# Side-chain recognition between a minibinder and an actinomycete kinase

The target is a serine/threonine-protein kinase from Actinomycetes, possibly a single domain of it: MSVPSIESAYAVFDAQDSGCLSYAVEEAGRRWFVKTATTAEGRASLGRACAVHAAVRHPVIVSPTRTVLGEVGPTLVYPWYDGSVLNHATVHGTDRTGLTRFHRLPVPQVEVALDAILDAHLAVSAAGLLAVDLYDGCFLYDFAAGRLRLIDLDEYRPGPFVLDADRLPGSRSYMAPEEFVRGAVIDQRTTVHLLGRTLHHLLDSAQGWRGNGAQRRVVERATGVEPAMRYPDVPALVRA

The starting design is a minibinder of 70 residues: MSIEEIRQALARFFLQTKIKLEKIAKSLGPESKEEMYEVIDVFVEFFIIVMKALERLEEEEEEEEEEEEE

Backbone model:
């Protein structure tokens, strides 16, 4: 099956500086999101995405339905899902209109979305992967259906590993302290921290904390400065 | 090993190896870096071919199970 043509695209996303070109198309009555490479680094990035999605599959995670090899390398074809990304980040800035709207949902609906995120990360943990670059831009929320989906898991990788750079990619408001320390061990407790920040950011609105006291205590432990004081792994966090 | 377990193991192996290759590529001069990315391109192509073969085997396995249940 061929790759949907960019000439038929109804939207092109070129404000991303990743060496990739993304576009939205409609073919055979269905909408698709297509990602292709424009550089050698972009081809490598798409190869990484293929491998992450081969390593972990879950209903909440948006995975490509097709990967097509062409002369310029792989092209990934994803199903298009309606909804809003809670933080739309581009080279021009961030837009958290989706998150603000999300904070107006009844708390039980927020909790369903949080359960979906946590359940997906049980699958990530079982596949031996650690979360890297998890933040509110990874959450696609369909307000009409009340459904959360995860996108942009391309930086997830096997662990544990020792950080051999000055930092990992990510948003400072989600990242654990060890993600900024060359030589630090990155393991499941780092993923626990990222998930703890997720609970915080999805339950803490401009009007204040919307969660209960037990949830606040979970967040406090999950995001402890010292990894040893956090939940030891993702299953332990989810059981809390 | 199930087909899913094989797929997960190969995907983890590919990720680990590719991350190391990309790290090496960043330390190389321009001509050698380009050659390393050509190697990475072939590695990615091989991985995708293997994943498609595994997908086909999964489809055949599902079809055999459905026929036996009839």
């Amino acid at each position: 099956m061929s790759v949907p043509s960019i000439e038929s695209a109804y939207a092109v996303f070129d404000a991303q500086d990743s060496g990739c070109l993304s576009y939205a198309v409609e073919e055979a009555g269905r909408r698709w999101f297509v990602k292709t490479a424009t550089t050698a680094e972009g081809r490598a990035s798409l190869g990484r995405a293929c491998a992450v999605h081969a390593a972990v599959r879950h209903p909440v995670i948006v995975s490509p339905t097709r990967t097509v090899l062409g002369e310029v390398g792989p092209t990934l074809v994803y199903p298009w899902y309606d909804g809003s990304v809670l933080n739309h980040a581009t080279v021009h800035g961030t837009d958290r209109t989706g998150l603000t709207r999300f904070h107006r949902l009844p708390v039980p609906q927020v909790e369903v979305a949080l359960d979906a995120i946590l359940d997906a990360h049980l699958a990530v943990s079982a596949a031996g992967l650690l979360a890297v670059d998890l933040y509110d831009g990874c959450f696609l929320y369909d307000f009409a259906a009340g459904r959360l989906r995860l996108i942009d898991l391309d930086e997830y990788r096997p662990g544990p590993f020792v950080l051999d750079a000055d930092r990992l990619p990510g948003s400072r408001s989600y990242m654990a302290p060890e993600e900024f320390v060359r030589g630090a061990v990155i393991d499941q407790r780092t993923t626990v921290h990222l998930l703890g920040r997720t609970l915080h950011h999805l339950l803490d609105s401009a009007q204040g904390w919307r969660g209960n006291g037990a949830q606040r205590r979970v967040v406090e432990r999950a995001t402890g400065v010292e990894p040893a004081m956090r939940y030891p792994d993702v299953p332990a966090l989810v059981r809390a | 090993m199930s087909i899913e377990e094989i797929r997960q193991a190969l995907a983890r192996f590919f990720l680990q190896t590719k991350i190391k290759l990309e790290k090496i590529a960043k330390s190389l001069g321009p001509e050698s870096k380009e050659e390393m990315y050509e190697v990475i391109d072939v590695f990615v192509e091989f991985f995708i071919i293997v994943m498609k073969a595994l997908e086909r085997l999964e489809e055949e396995e599902e079809e055999e199970e459905e026929e036996e249940e009839e």

The site centres on a target helix rich in small residues, including Ala44, Gly47, Ala51, Ala54 and Ala55, with Arg43 and Arg48 projecting from it. On one side lie the target's strand residues Thr67, Leu69 and Pro74, and on the other a loop carrying Glu155, Arg157, Pro158 and Asp164. The binder lays two helices across this surface, the first toward the loop and the second toward the strands.

All structures and binding effects described here come from computation rather than measurement. Each mutant is made from the baseline, the best design up to that point, and compared with it.

## 1. Phe14Tyr + Ile19Tyr

Both swaps lie in the binder's first helix, where Phe14 rests on target Ala51 and Ile19 on target Arg157. The computed result is far weaker binding, and the starting design remains the baseline.

The mutant has no reliable placement on the target, so its contacts cannot explain the loss, and neither tyrosine can be blamed individually.

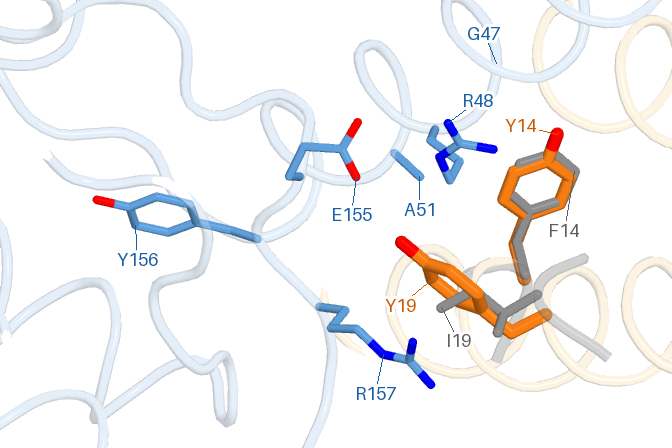
Ile19Tyr and Phe14Tyr, with old side chains in gray, new ones in orange and target residues, including Arg48, Ala51, Glu155 and Arg157, in blue. The close-ups each come from a single predicted structure, whose polar contacts are dashed; only those that persist from model to model count as bonds in the text.

## 2. Gln8Glu + Ile19Tyr + Val44Thr

Binder Gln8 hydrogen-bonds to the backbone of target Ala55, Ile19 touches target Arg157, and Val44, in the second helix, covers target Gly47 and Pro74. The mutant is predicted to perform worse than the baseline and is dropped.

Tyr19 reaches target Arg48 as well as Arg157, but Glu8 loses the hydrogen bond and Thr44 only grazes target Gly47. Binder Lys18 also loses its bond to target Ala44. Glutamate cannot donate a hydrogen bond to a backbone carbonyl, and threonine brings polarity to a nonpolar patch, so either may contribute.

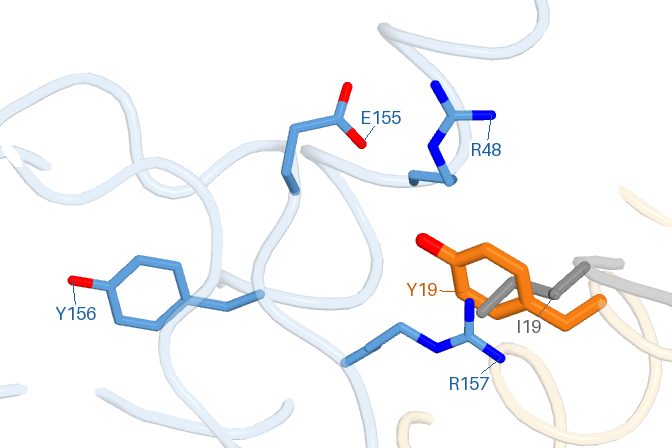
Ile19Tyr beside target Arg48, Glu155, Tyr156 and Arg157.

## 3. Met51Ile + Glu60Ile

In the binder's second helix, Met51 lies against target Ala54, while Glu60 makes no lasting contact. Relative to the baseline, the swaps make the modelled interaction neither appreciably stronger nor weaker, and they are not kept.

Ile51 still meets target Ala54, and binder Glu55 gains a salt bridge to target Arg57 without evident benefit. Either hydrophobic side chain seems adequate at position 51.

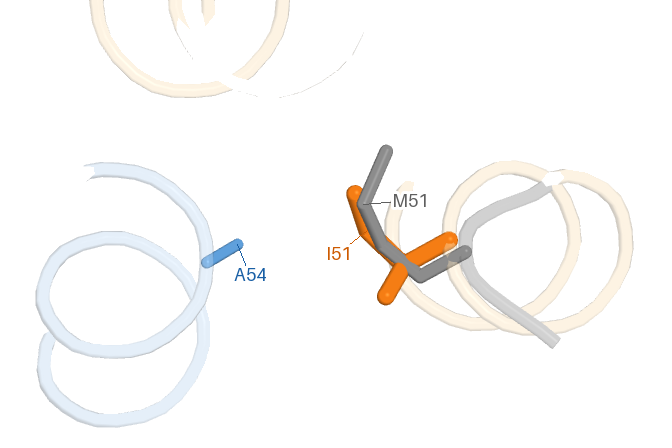
Met51Ile beside target Ala54.

## 4. Arg7Lys + Leu15Ile + Phe47Trp

Binder Arg7 hydrogen-bonds to the backbone of target Ala54. Leu15 sits among target Arg48, Ala51, Val52 and Pro158, and Phe47 covers target Cys50, Ala51 and Ala54. This mutant is expected to bind far more weakly than the baseline, which stands.

No dependable complex emerges. Altered branching at position 15 or extra bulk at 47 could disturb the close fit against the target helix, but the effects cannot be separated.

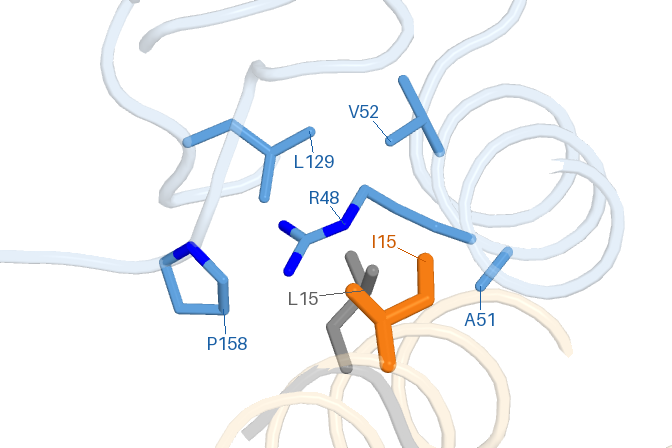
Leu15Ile, laid onto the earlier design's pose, among target Arg48, Ala51, Val52, Leu129 and Pro158.

## 5. Arg7Glu + Ile48Met

Besides bonding to target Ala54, binder Arg7 lies near the like charge of target Arg57. Binder Ile48 nestles among target Cys50, Thr67, Leu69 and Pro74. Introducing the pair brings a steep decline in predicted binding, so neither swap is retained.

The mutant's position is too uncertain to assign contacts. Any relief of charge repulsion may be outweighed by losing the arginine's hydrogen bond or the isoleucine's compact shape.

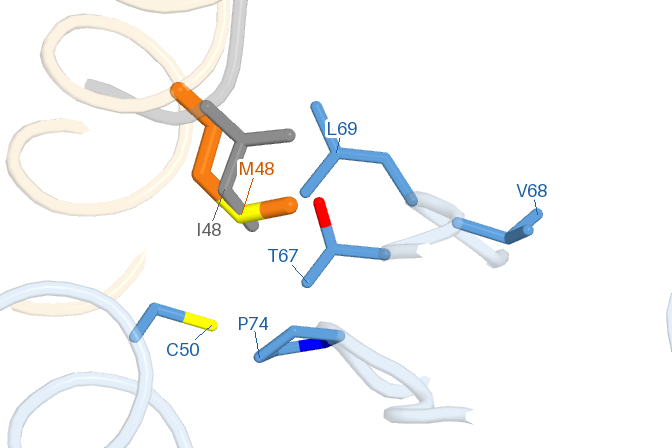
Ile48Met with target Cys50, Thr67, Leu69 and Pro74.

## 6. Tyr37Ile + Asp41Tyr + Val44His

Along the binder's second helix, Tyr37 touches target Ala40 and Glu41, Asp41 forms a salt bridge with target Arg43, and Val44 meets target Gly47 and Pro74. Computed binding is much weaker, leaving the baseline unchanged.

There is no trustworthy bound structure to inspect. Plausible costs include removing the acidic partner of target Arg43 and placing a polar ring where valine sat.

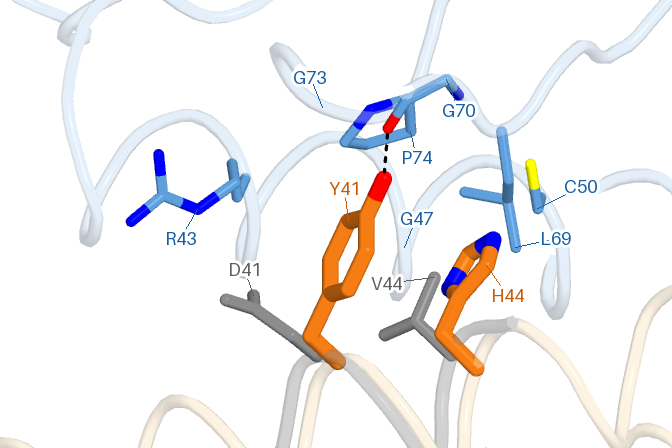
Val44His and Asp41Tyr near target Arg43, Gly47, Leu69 and Pro74.

## 7. Gln8Tyr + Phe14Leu

Binder Gln8 bonds to the backbone of target Ala55, and the ring of Phe14 touches target Ala51. Against the target, the mutant is predicted to perform far worse than the baseline and is set aside.

Its binding mode is unresolved. Tyrosine may fail to reproduce the glutamine's bond, and leucine may cover the shallow helix surface less well than a ring does.

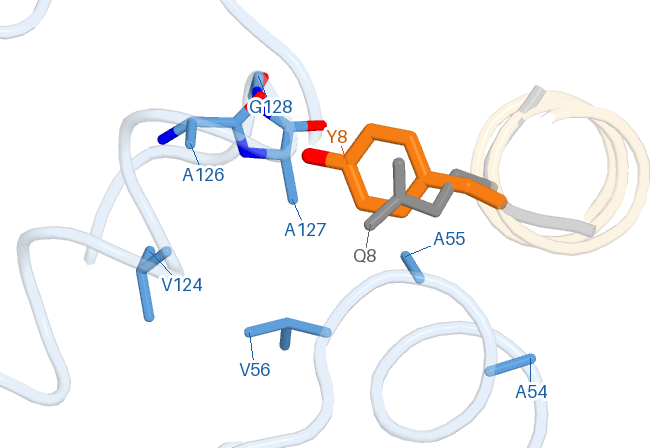
Gln8Tyr, superimposed on the earlier design's pose, near target Ala54, Ala55, Ala127 and Gly128.

## 8. Gln8Glu + Phe14Tyr

The same binder residues, facing target Ala55 and Ala51, now receive close chemical relatives. Relative to the baseline, the swaps make the predicted interaction far weaker, and both are discarded.

Again no credible placement is found. Every mutant that replaces Gln8 fares poorly, which suggests that its amide matters, although it is never changed alone.

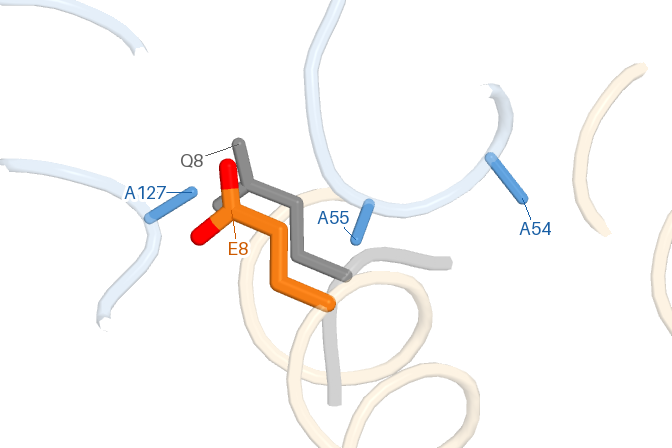
Gln8Glu beside target Ala54, Ala55 and Ala127.

## 9. Glu45Arg + Met51Ile

In the binder's second helix, Glu45 leans on target Leu69 and Met51 on target Ala54. This mutant is predicted to bind more strongly and becomes the baseline, carrying both swaps forward.

Arg45 keeps the contact with target Leu69 and adds a hydrogen bond to the backbone of target Gly70, while Ile51 stays on target Ala54. Binder Ile49 now reaches target Leu69, and Glu55 pairs with target Arg57. Since Met51Ile and that salt bridge also appear in the neutral mutant 3, the long, hydrogen-bond-donating arginine is the likelier source of the gain, though it is not tested alone.

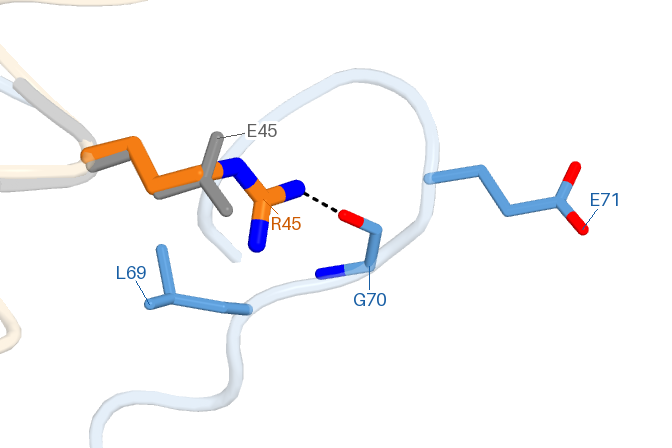
Glu45Arg alongside target Leu69, Gly70 and Glu71.

## 10. Ala11Lys + Ile51Val

Binder Ala11 fits against target Ala54 and Ala55, and Ile51 meets target Ala54 from the other helix. These swaps produce a large decline in expected binding and are not adopted.

The complex cannot be modelled with confidence. Alanine facing alanine implies closely spaced helices, probably with little room for lysine, although shortening residue 51 may also cost contact.

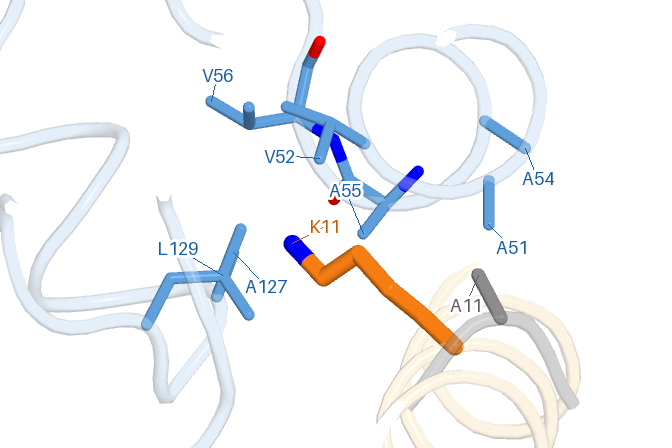
Ala11Lys, laid onto the earlier design's pose, facing target Ala51, Ala54, Ala55 and Leu129.

## 11. Phe14Tyr + Lys18Ala + Ile19Tyr

Binder Phe14 touches target Ala51, and Ile19 touches target Arg157. Between them, Lys18 bonds to the backbone of target Ala44 and lies close to the positive charge of target Arg48. The computation gives far tighter binding, and all three swaps enter the baseline.

Tyr14 spans target Gly47 and Ala51, and Ala18 sits against target Arg48. Tyr19 lies along target Arg48 and Arg157, hydrogen-bonding to Arg48 and to both the side chain and backbone of target Glu155.

The same tyrosines fare badly in mutant 1, where Lys18 is present. Removing the lysine's bulk and charge plausibly lets target Arg48 settle against Tyr19. The comparison is imperfect, because the second helix has also changed, but it shows how much a swap's value can depend on its surroundings.

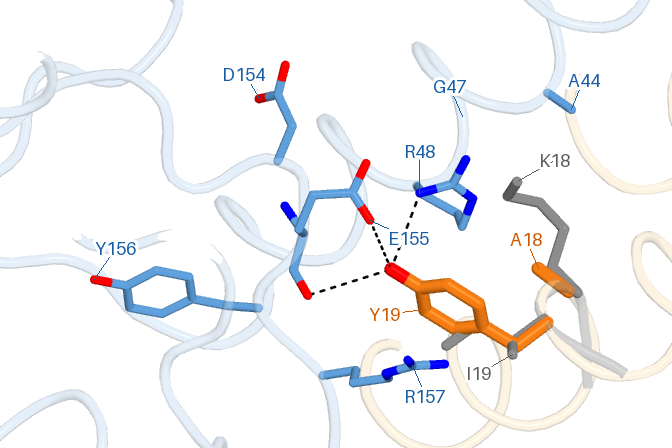
Ile19Tyr and Lys18Ala with target Ala44, Arg48, Glu155 and Arg157.

## 12. Arg12Trp + Tyr19Arg + Phe47Trp

Binder Arg12 bonds to the backbone of target Ala127, Tyr19 links target Arg48 and Glu155, and Phe47 covers target Cys50 and Ala51. The mutant performs worse in the prediction, so the baseline holds.

Trp12 retains contact with target Pro158 but loses the backbone bond, whereas Trp47 gains one to target Gly47. Arg19 forms a salt bridge with target Glu155, yet also lies near target Arg48 and Arg157. Their repulsion may offset that attraction, and several contacts lost along the second helix may add to the cost.

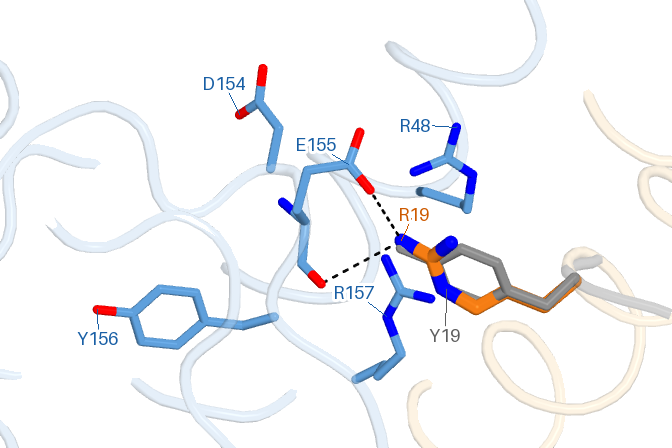
Tyr19Arg among target Arg48, Asp154, Glu155 and Arg157.

## 13. Gln16Thr + Lys52Gln

Binder Gln16 rests on target Pro158, and Lys52 hydrogen-bonds to the backbone of target Thr67. The swaps leave the modelled interaction about as strong as the baseline's and are not carried forward.

Thr16 only brushes target Pro158, while Gln52 preserves the backbone bond. A hydrogen-bonding group apparently suffices at position 52, with or without a charge.

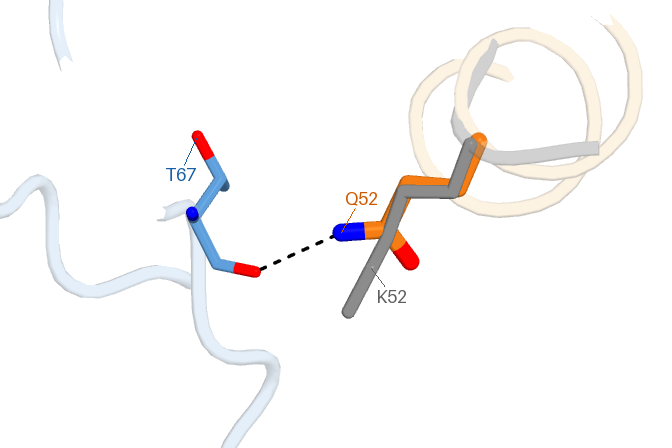
Lys52Gln next to target Thr67.

## 14. Tyr37Lys + Val44Tyr

Binder Tyr37 contacts target Ala40 and Glu41, and Val44 contacts target Gly47 and Pro74. Introducing these swaps lowers predicted binding, and the baseline is retained.

Lys37 keeps only target Ala40. Tyr44 spreads over target Arg43, Leu69, Gly73 and Pro74 but leaves Gly47, and binder Asp41 no longer packs against target Arg43. Binder Arg45 gains a backbone bond to target Glu71. The new contacts seemingly fail to make up for the close packing they replace.

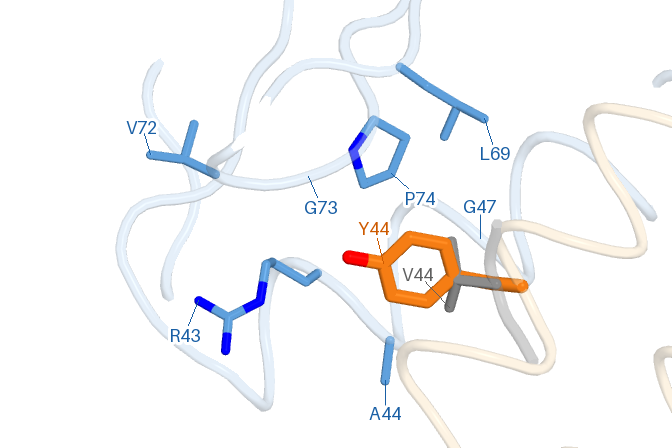
Val44Tyr with target Arg43, Gly47, Leu69, Gly73 and Pro74.

## 15. Tyr14Leu + Leu15Lys

Binder Tyr14 covers target Gly47 and Ala51, while Leu15 fills the space among target Arg48, Ala51, Val52 and Pro158. Computed binding is far weaker, and the mutant is rejected.

Leu14 reaches only target Ala51. Lys15 bonds to the backbones of target Asp154 and Tyr156 but puts a positive charge beside target Arg48, which loses its contacts with binder Ala18 and Tyr19. A nearby lysine again appears to unsettle the arrangement around this arginine, though losing the ring at 14 may share the blame.

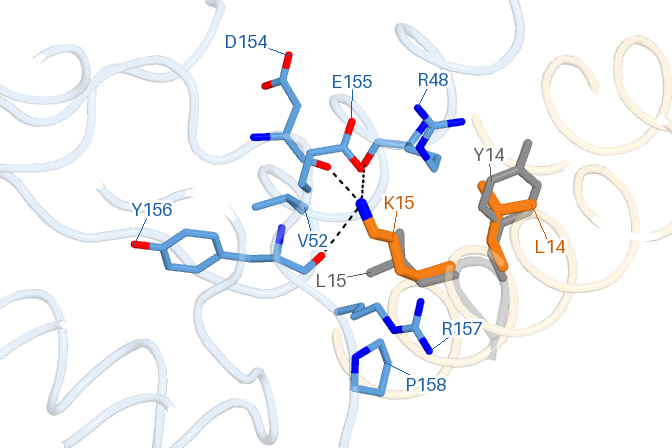
Leu15Lys and Tyr14Leu near target Arg48, Val52, Asp154, Tyr156 and Pro158.

## 16. Arg7Met + Arg45Val + Lys52Asn

Binder Arg7, Arg45 and Lys52 bond to the target backbone at Ala54, Gly70 and Thr67, respectively. This mutant is expected to bind about as strongly as the baseline, which stays in place.

Asn52 keeps its bond, Val45 retains only the contact with target Leu69, and Met7 skims target Ala54 and Arg57. Neither arginine's hydrogen bond therefore seems essential here, a caution against explaining mutants 5 and 9 by those bonds alone. Reduced repulsion from target Arg57 may partly compensate.

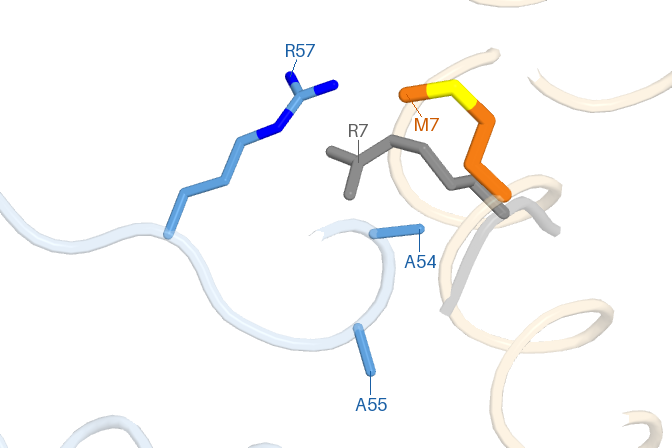
Arg7Met beside target Ala54, Ala55 and Arg57.

## What the target favors

The best design is mutant 11, predicted to bind far better than the start. In all it carries Phe14Tyr + Lys18Ala + Ile19Tyr + Glu45Arg + Met51Ile.

Its sequence is: MSIEEIRQALARFYLQTAYKLEKIAKSLGPESKEEMYEVIDVFVRFFIIVIKALERLEEEEEEEEEEEEE

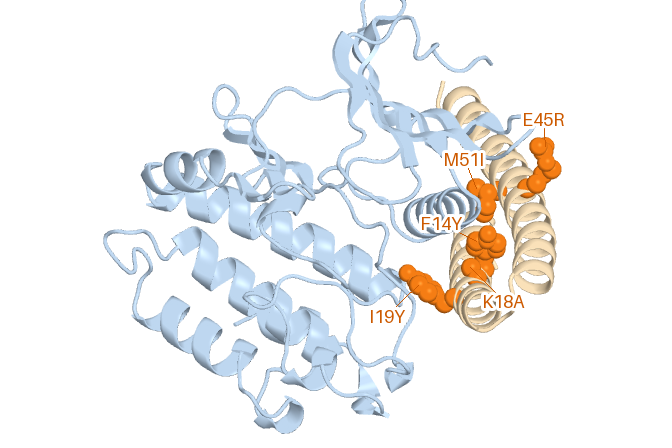
The whole final complex, with the target in pale blue, the binder in pale orange and side chains that differ from the start as orange spheres.

Because the swaps come in groups, preferences at single positions remain inferences. The predictions favor a close, largely nonpolar fit over the target helix and strands, supplied by binder Ala11, Leu15, Val44, Phe47 and Ile48 and an aromatic ring at 14. Around target Arg48, they favor a small residue at binder position 18 together with tyrosines at 14 and 19, the latter bonding to target Arg48 and Glu155.

At the rim, the favored design keeps backbone hydrogen bonds from binder Gln8 and Arg12, and salt bridges from binder Glu22 and Asp41 to target Arg48 and Arg43. Binder positions 7, 16, 45, 51 and 52 allow some variety, with arginine or valine apparently preferable to glutamate at 45. The predictions argue against positive charge at binder positions 15, 18 and 19, beside target Arg48, and against bulky side chains at 11 and 44, where the binder approaches the target helix closely.